Biochemist: What are we starting from?

Structural biologist: A 64-residue helical minibinder set against an MmcQ/YjbR family DNA-binding protein from Opitutaceae. Every structure and binding outcome here is computed, and none is measured.

The target sequence is MAATLTLVRRLALALPEVTERLCHGTPTFYVRKKLMLRMWEDGETLVCKLPMELRDTLIDEAPDVFSTTDHYRDYPTVLINLNAVSPSVLATRITAAWREVAPAKLVAQHPTLST

The starting binder is MPNEDELTPEQRELYNIVREALLKYFGPKYLKAYDEYYDFVKEGITKEELKELIKDTFEFVPPP

This is the structural model for those sequences.
């Protein structure tokens, strides 16, 4: 479990202008003051920004990895089960969260991260 | 620990805005988050950026 958060940190902090701060007591990742990822208090669930239209597809195809709750219903986020997600899927989701949240100019400066 | 004496009048106004929003949304437990928002204000967040930060926080953090 500590290694899972370690992987989230490694993946997120490698992205341009991503910083980590506490948000209501748990690790949270920002690009230019915009939230992209937040750890739940259980240390096993990651809240991850994504396009709203993708969330239902991910949950339908991999419900052991992706979920949501009533609070998040109308927000463009998905819950990721860190105990179930593969490192490659986690990396894809974290990079996509950065791309979703970062200013368009910053994304344009890193075309290998925009694909 | 927040040091409000280090804030300019403009920064203090912003800090009070976020403090009131957090207290209303999260109740008296917001104190654990106090240093987190103080740091954003001290670093020079604009009012527009602060509104977005508060909105993001409420999206990512369920109320108690």
């Amino acid at each position: 479990m500590a290694a899972t958060l370690t992987l989230v940190r490694r993946l997120a902090l490698a992205l341009p202008e991503v910083t980590e701060r506490l948000c209501h007591g748990t690790p949270t990742f920002y690009v230019r003051k915009k939230l992209m990822l937040r750890m739940w208090e259980d240390g096993e669930t990651l809240v991850c920004k994504l396009p709203m239209e993708l969330r239902d597809t991910l949950i339908d195809e991999a419900p052991d990895v992706f979920s949501t709750t009533d609070h998040y219903r109308d927000y463009p986020t998905v819950l990721i089960n860190l105990n179930a997600v593969s490192p490659s899927v986690l990396a894809t989701r974290i990079t996509a969260a950065w791309r979703e949240v970062a200013p368009a100019k910053l994304v344009a400066q890193h075309p290998t991260l925009s694909t | 620990m927040p040091n409000e004496d280090e804030l300019t009048p403009e920064q203090r106004e912003l800090y009070n805005i976020v403090r009131e929003a957090l207290l209303k949304y999260f109740g008296p437990k917001y104190l654990k988050a106090y240093d987190e928002y103080y740091d954003f204000v001290k670093e020079g967040i604009t009012k527009e950026e602060l509104k977005e930060l508060i909105k993001d926080t409420f999206e990512f953090v369920p109320p108690p």

Biochemist: How does it sit?

Structural biologist: From the binder's second helix, E36 meets target C23 and H24, F40 rests against target R21, Y30 and K33, and E43 pairs with that arginine. From the third helix, F60 nestles among target strand residues L35 to R38, V47, K49 and T77, while D56 and E59 pair with target K34 and K49. V61 and P62 follow in a loop. Each candidate is compared with its parent, the best design up to that point.

Biochemist: What happens to binding with V to Q at position 61 and P to T at position 62?

Structural biologist: It is predicted to deteriorate. Q61 trades valine's contacts with target H24 and R38 for target H71 and Y72. T62 leaves that latter pair for target R38, W40 and E41. The binder's D56 and E59 lose their salt bridges, so the rearranged tail may cost more than its new hydrogen bonds return.

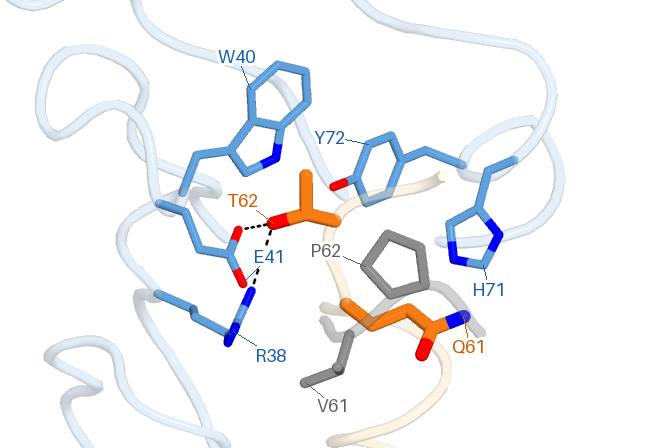
V61Q and P62T near target R38, W40, H71 and Y72, with the old binder laid onto the new pose, old side chains gray, new ones orange and target residues blue. Throughout, dashed lines are the polar contacts of just the one model drawn; the text counts only contacts that most of the models share.

Biochemist: Is F to W at position 40, with F to Y at position 58, favourable or unfavourable?

Structural biologist: Favourable in the prediction, and this becomes the parent. W40 offers a broader ring to the same target R21, Y30 and K33. Y58 keeps its backbone hydrogen bond to target H71 and now also leans against H71 and Y75. Either substitution could be helping.

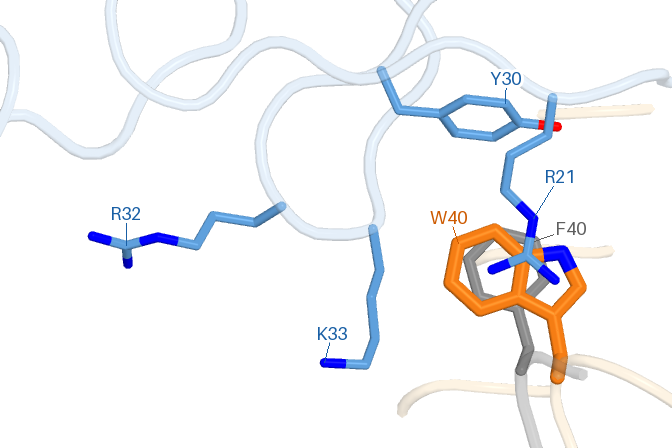
F40W beside target R21, Y30 and K33.

Biochemist: Would T to I at position 57 be a gain or a loss?

Structural biologist: Neither, by the prediction, so the parent stays. Threonine only grazes target C23, H24 and L35, whereas isoleucine settles against C23 and L35. That extra nonpolar contact brings no evident benefit.

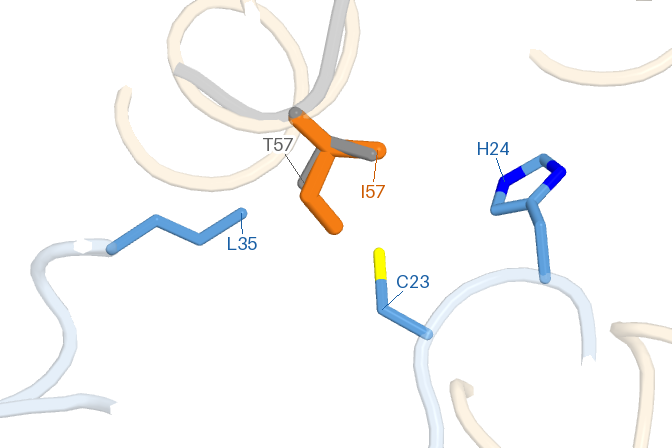
T57I near target C23, H24 and L35.

Biochemist: Is binding preserved, improved or reduced by A to W at position 33 and E to Y at position 43?

Structural biologist: Predicted binding is reduced. W33 keeps alanine's contact with target H24 and adds a hydrogen bond to its backbone. Y43, however, gives up the salt bridge to target R21 and finds no lasting partner. The missing charge is a plausible cause, though the bulky tryptophan could contribute.

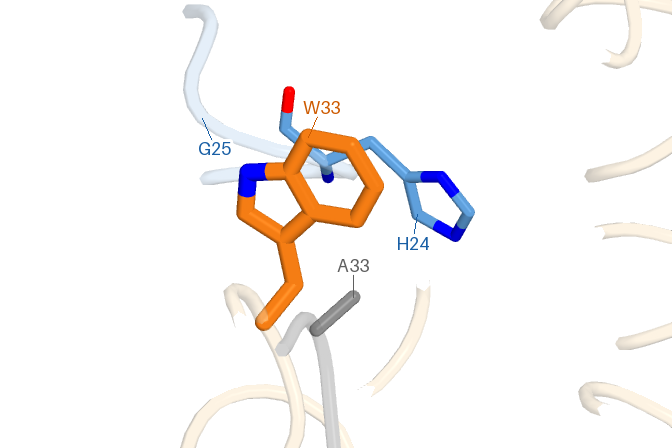
A33W beside target H24 and G25.

Biochemist: Does E to Y at position 43, with F to L at position 60, weaken or strengthen the association?

Structural biologist: It weakens the modelled association. Again the bridge to target R21 goes. L60 still reaches target L35, R38, V47 and K49, but no longer M36, L37 or T77, suggesting that leucine underfills the pocket. The binder's E59 also loses its bridge to target K49.

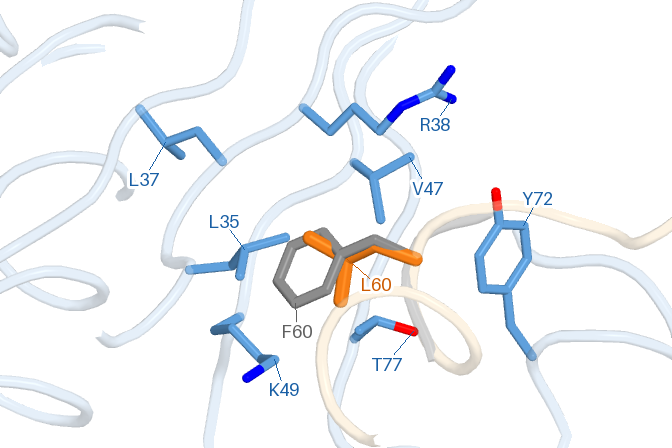
F60L among target L35, L37, R38, V47, K49 and T77.

Biochemist: What happens with Y to M at position 37 and W to F at position 40?

Structural biologist: Binding is expected to deteriorate. The parent's Y37 touches and hydrogen-bonds to target H24, and methionine does neither. The binder's F26, A33 and E36 lose packing against that histidine too. F40 keeps tryptophan's partners with a smaller ring, so both substitutions remain suspects.

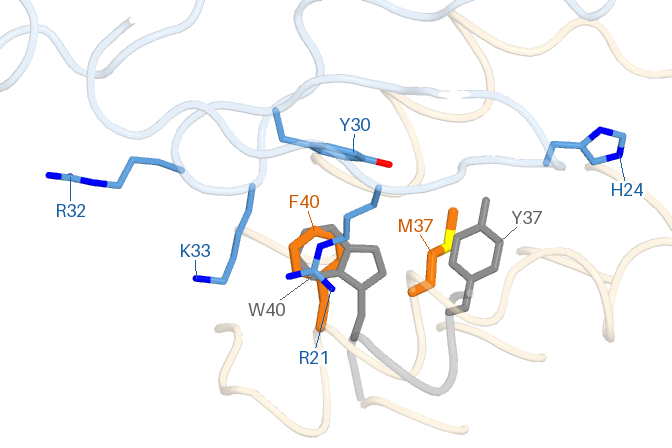
W40F and Y37M near target R21, H24, Y30 and K33.

Biochemist: Is L to I at position 22, with F to Y at position 26, favourable or unfavourable?

Structural biologist: It is computed to be favourable, and both substitutions carry forward. In the first helix, L22 only brushes target H24 and I22 makes no lasting contact, while Y26 lies against H24 as phenylalanine does. The binder's Y30 and Y37 actually lose contact with H24, so the contacts don't explain the gain.

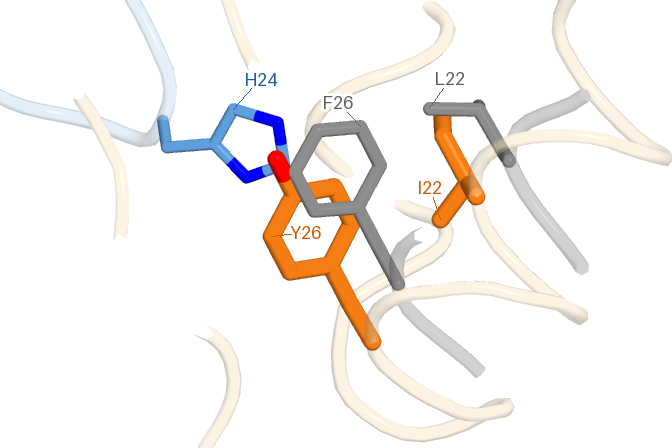
F26Y and L22I near target H24.

Biochemist: Would W to E at position 40 and Y to I at position 58 be a gain or a loss?

Structural biologist: A large predicted loss, with no reliable placement of the binder. The parent's rings against target R21, Y30 and K33, and against H71 and Y75, are both gone. Lost aromatic surface is a reasonable explanation, but there are no trustworthy new contacts to inspect.

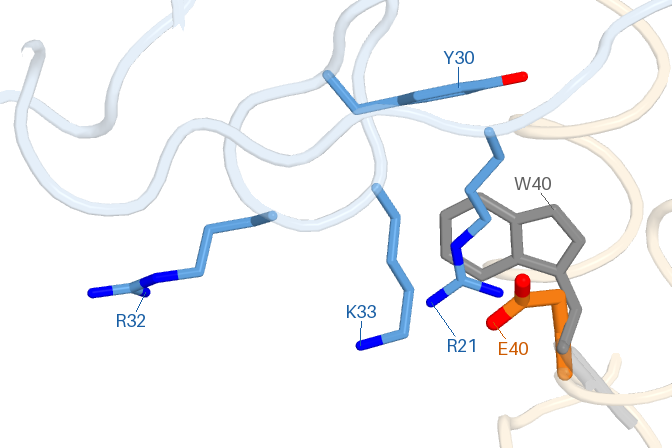
W40E near target R21, Y30 and K33, with the variant laid onto the parent's pose.

Biochemist: Does E to D at position 49 preserve, improve or reduce binding?

Structural biologist: It reduces predicted binding. Aspartate keeps the contact and salt bridge with target K33, but the binder's L53 and T57 lose touch with target Y30 and C23. Perhaps the shorter side chain holds the bridge only by shifting the third helix.

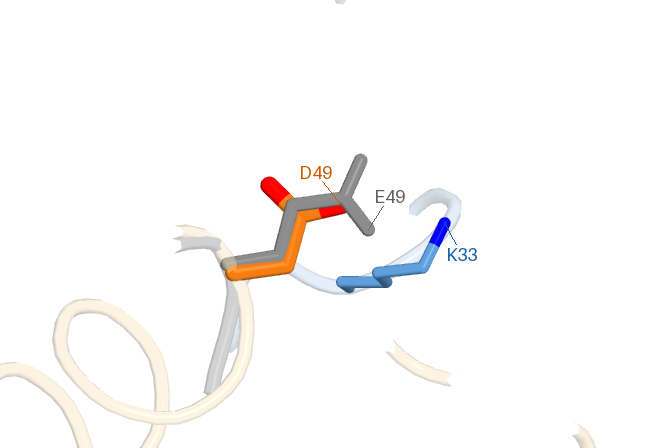
E49D beside target K33.

Biochemist: Do E to K at position 36 and E to D at position 43 weaken or strengthen the association?

Structural biologist: They weaken it greatly in the model. E36 lies along target L22, C23 and H24 and hydrogen-bonds to the backbone of H24 and G25, whereas K36 only skims L22. Lysine cannot accept hydrogen bonds from backbone amides as a carboxylate can. D43 retains the bridge to target R21, so suspicion falls mainly on position 36.

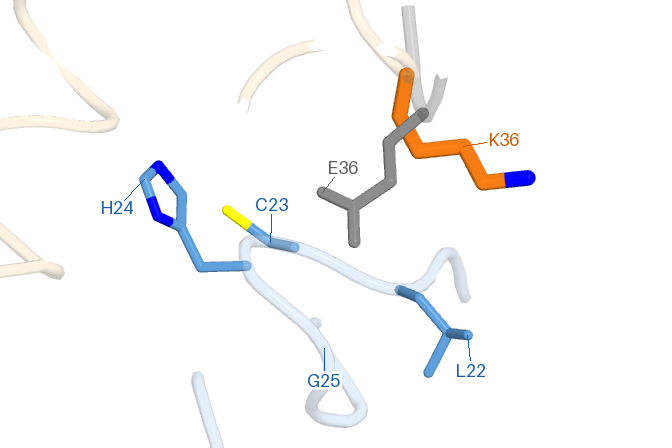
E36K beside target L22, C23, H24 and G25.

Biochemist: What happens with L to I at position 14 and L to F at position 53?

Structural biologist: Predicted binding stays about level, and the parent is kept. Neither residue at position 14 engages the target. F53 adds target K33 to leucine's contact with target Y30, but the binder's T57 and P63 lose contacts. The larger ring seems tolerated without a net benefit.

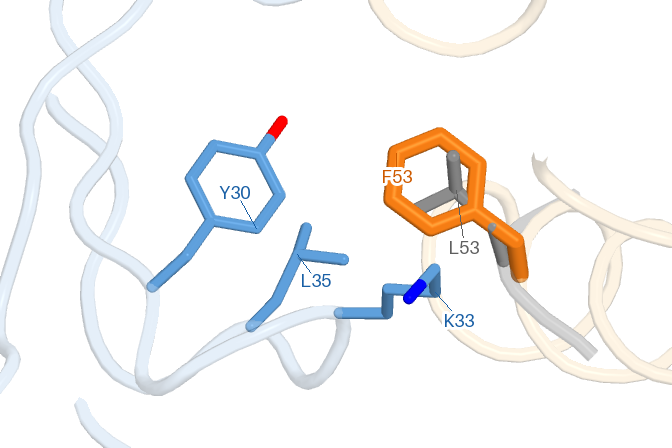
L53F near target Y30, K33 and L35.

Biochemist: Is W to S at position 40, with F to I at position 60, favourable or unfavourable?

Structural biologist: Strongly unfavourable in the prediction, which finds no dependable binding arrangement. Serine has little surface to offer target R21, Y30 and K33, and branched isoleucine is a poor shape match for the ring that sits between target L35 and K49. Two anchors are probably compromised at once.

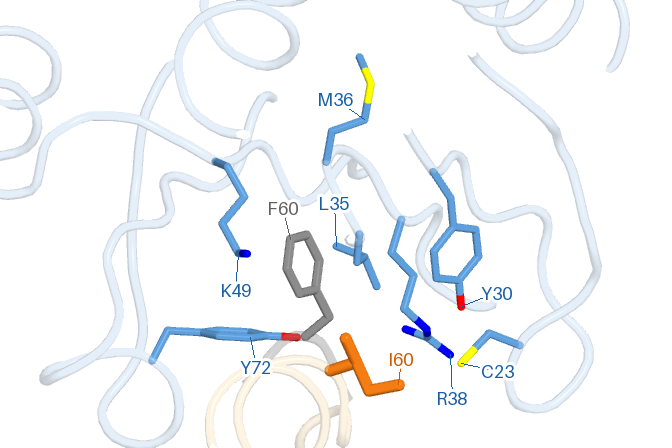
F60I near target L35, M36, R38, K49 and Y72.

Biochemist: Would V to S at position 61 be a gain or a loss?

Structural biologist: A predicted loss. Serine keeps valine's contacts with target H24 and R38 and adds hydrogen bonds to both, yet the binder's A33 and E36 lose packing against H24. Together with the glutamine candidate, this suggests that a compact nonpolar residue suits the position better than a polar one.

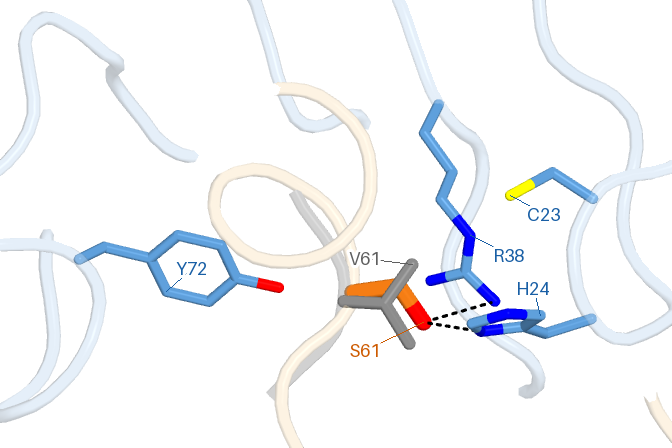
V61S near target H24 and R38.

Biochemist: Is binding preserved, improved or reduced by Y to Q at position 34?

Structural biologist: Improved, according to the prediction, and this becomes the parent. Neither side chain at this second-helix position holds a lasting contact with the target. The binder's E59 regains a backbone hydrogen bond to target H71, so the effect may be indirect, but the contacts give no clear mechanism.

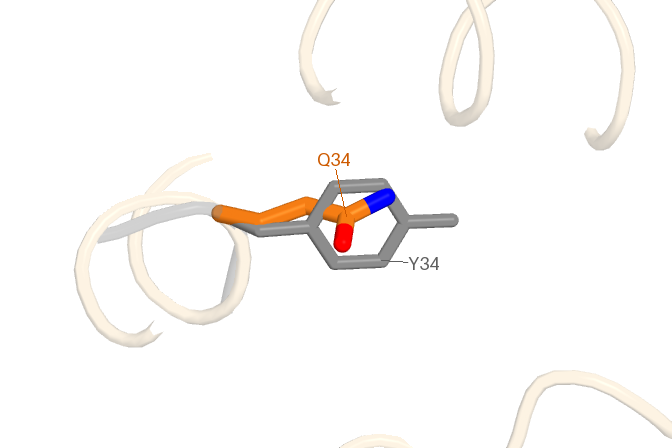
Y34Q, with no target residue close enough to be drawn.

Biochemist: Do W to Y at position 40 and P to L at position 62 weaken or strengthen the association?

Structural biologist: They sharply weaken the modelled association. Y40 keeps target R21 and K33 but loses Y30. L62 adds target Y72 to proline's contact with H71, while giving up proline's backbone rigidity. The binder's D56 also loses its bridge to target K34. Either substitution could be responsible.

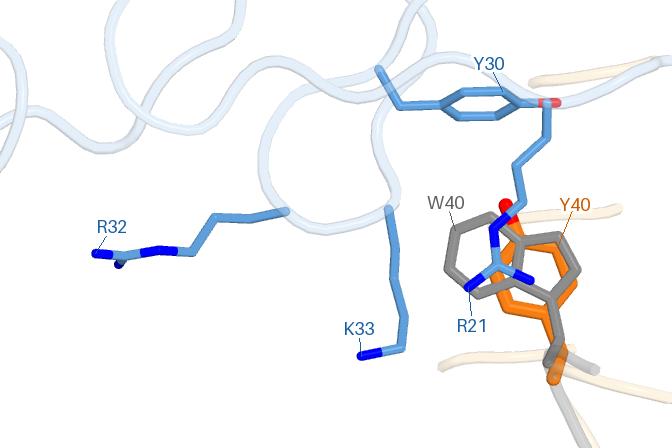
W40Y beside target R21, Y30 and K33.

Biochemist: What happens when W to D at position 40 accompanies that same P to L at position 62?

Structural biologist: Predicted binding falls far below the parent's. D40 forms salt bridges with target R21 and K33, but tryptophan's packing disappears, as do the bridges from the binder's E43 and D56. L62 again touches target H71 and Y72. Charge pairing seems a poor replacement for the ring, though the leucine could account for the drop in both candidates.

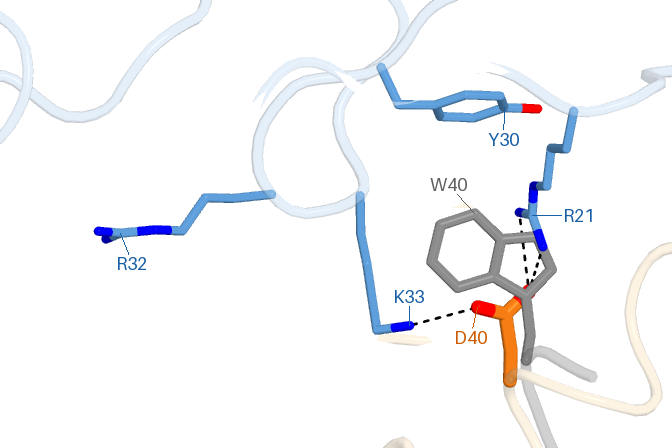
W40D beside target R21, Y30 and K33.

Biochemist: Is L to F at position 53, with E to L at position 59, favourable or unfavourable?

Structural biologist: Unfavourable, as computed. F53 extends from target Y30 to K33 and L35. L59 keeps the backbone hydrogen bond to target H71 and the contact with Y75, but cannot pair with target K49. The binder's D56 loses its bridge as well. Since F53 appears in an earlier neutral candidate, the lost charge at position 59 is the likelier cause.

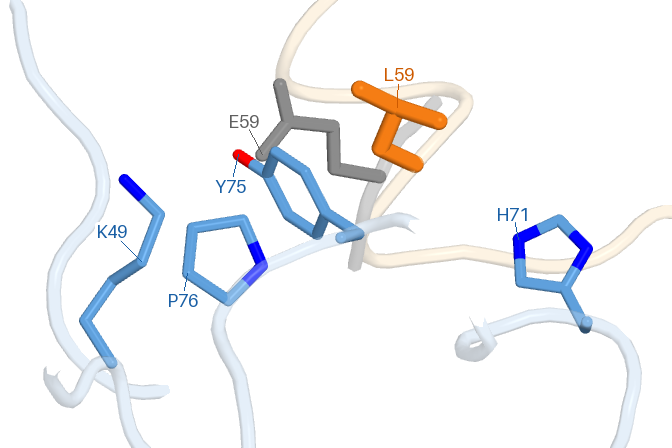
E59L near target K49, H71 and Y75.

Biochemist: Would E to L at position 36 be a gain or a loss?

Structural biologist: A large predicted loss. Leucine touches only target C23, giving up L22, H24 and the hydrogen bonds to the backbone of H24 and G25. This substitution stands alone and agrees with the lysine candidate, so that target loop appears to need glutamate's hydrogen-bonding carboxylate.

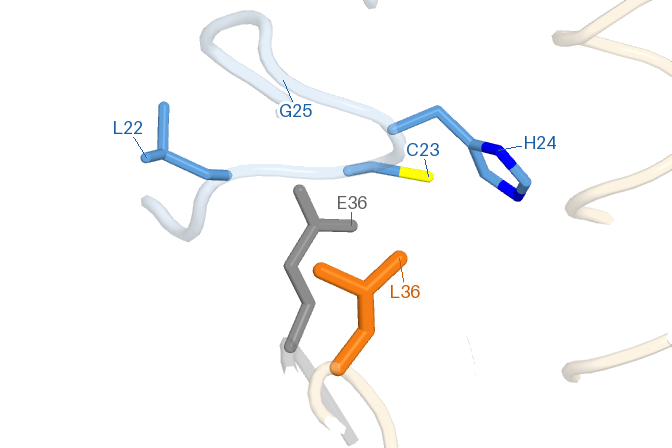
E36L beside target L22, C23, H24 and G25.

Biochemist: Which design comes out best overall?

Structural biologist: The one carrying L to I at position 22, F to Y at 26, Y to Q at 34, F to W at 40 and F to Y at 58. It is predicted to bind far better than the start, with a confidently modelled interface.

Its sequence is MPNEDELTPEQRELYNIVREAILKYYGPKYLKAQDEYYDWVKEGITKEELKELIKDTYEFVPPP

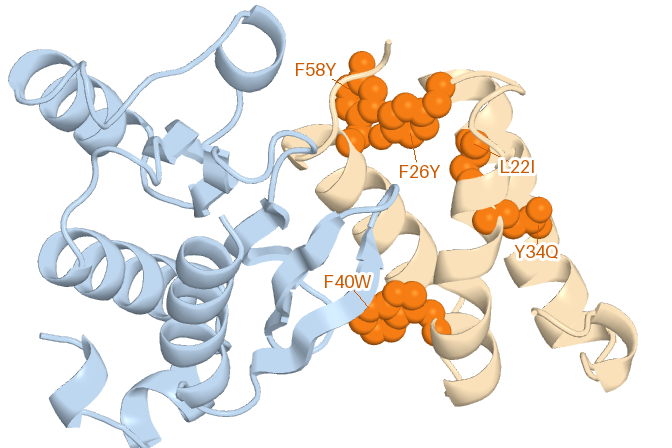
The whole final complex, with the target pale blue, the binder pale orange and side chains that differ from the start as orange spheres.

Biochemist: So what does this target want from a binder?

Structural biologist: The predictions favor aromatic anchors: tryptophan at binder position 40 against target R21, Y30 and K33, phenylalanine at 60 in the strand pocket, and tyrosine at 58 beside target H71 and Y75, though none is tested alone. The clearest requirement is glutamate at 36, facing the backbone of target H24 and G25.

Around these, they favor acidic binder residues at 43, 49, 56 and 59, facing target R21, K33, K34 and K49 respectively, with glutamate preferred to aspartate at 49. They also favor valine at 61, probably proline at 62, and glutamine over tyrosine at 34. They argue against shrinking the anchors, removing those acids or making the tail polar, and extra nonpolar bulk at 53 or 57 offers no evident gain.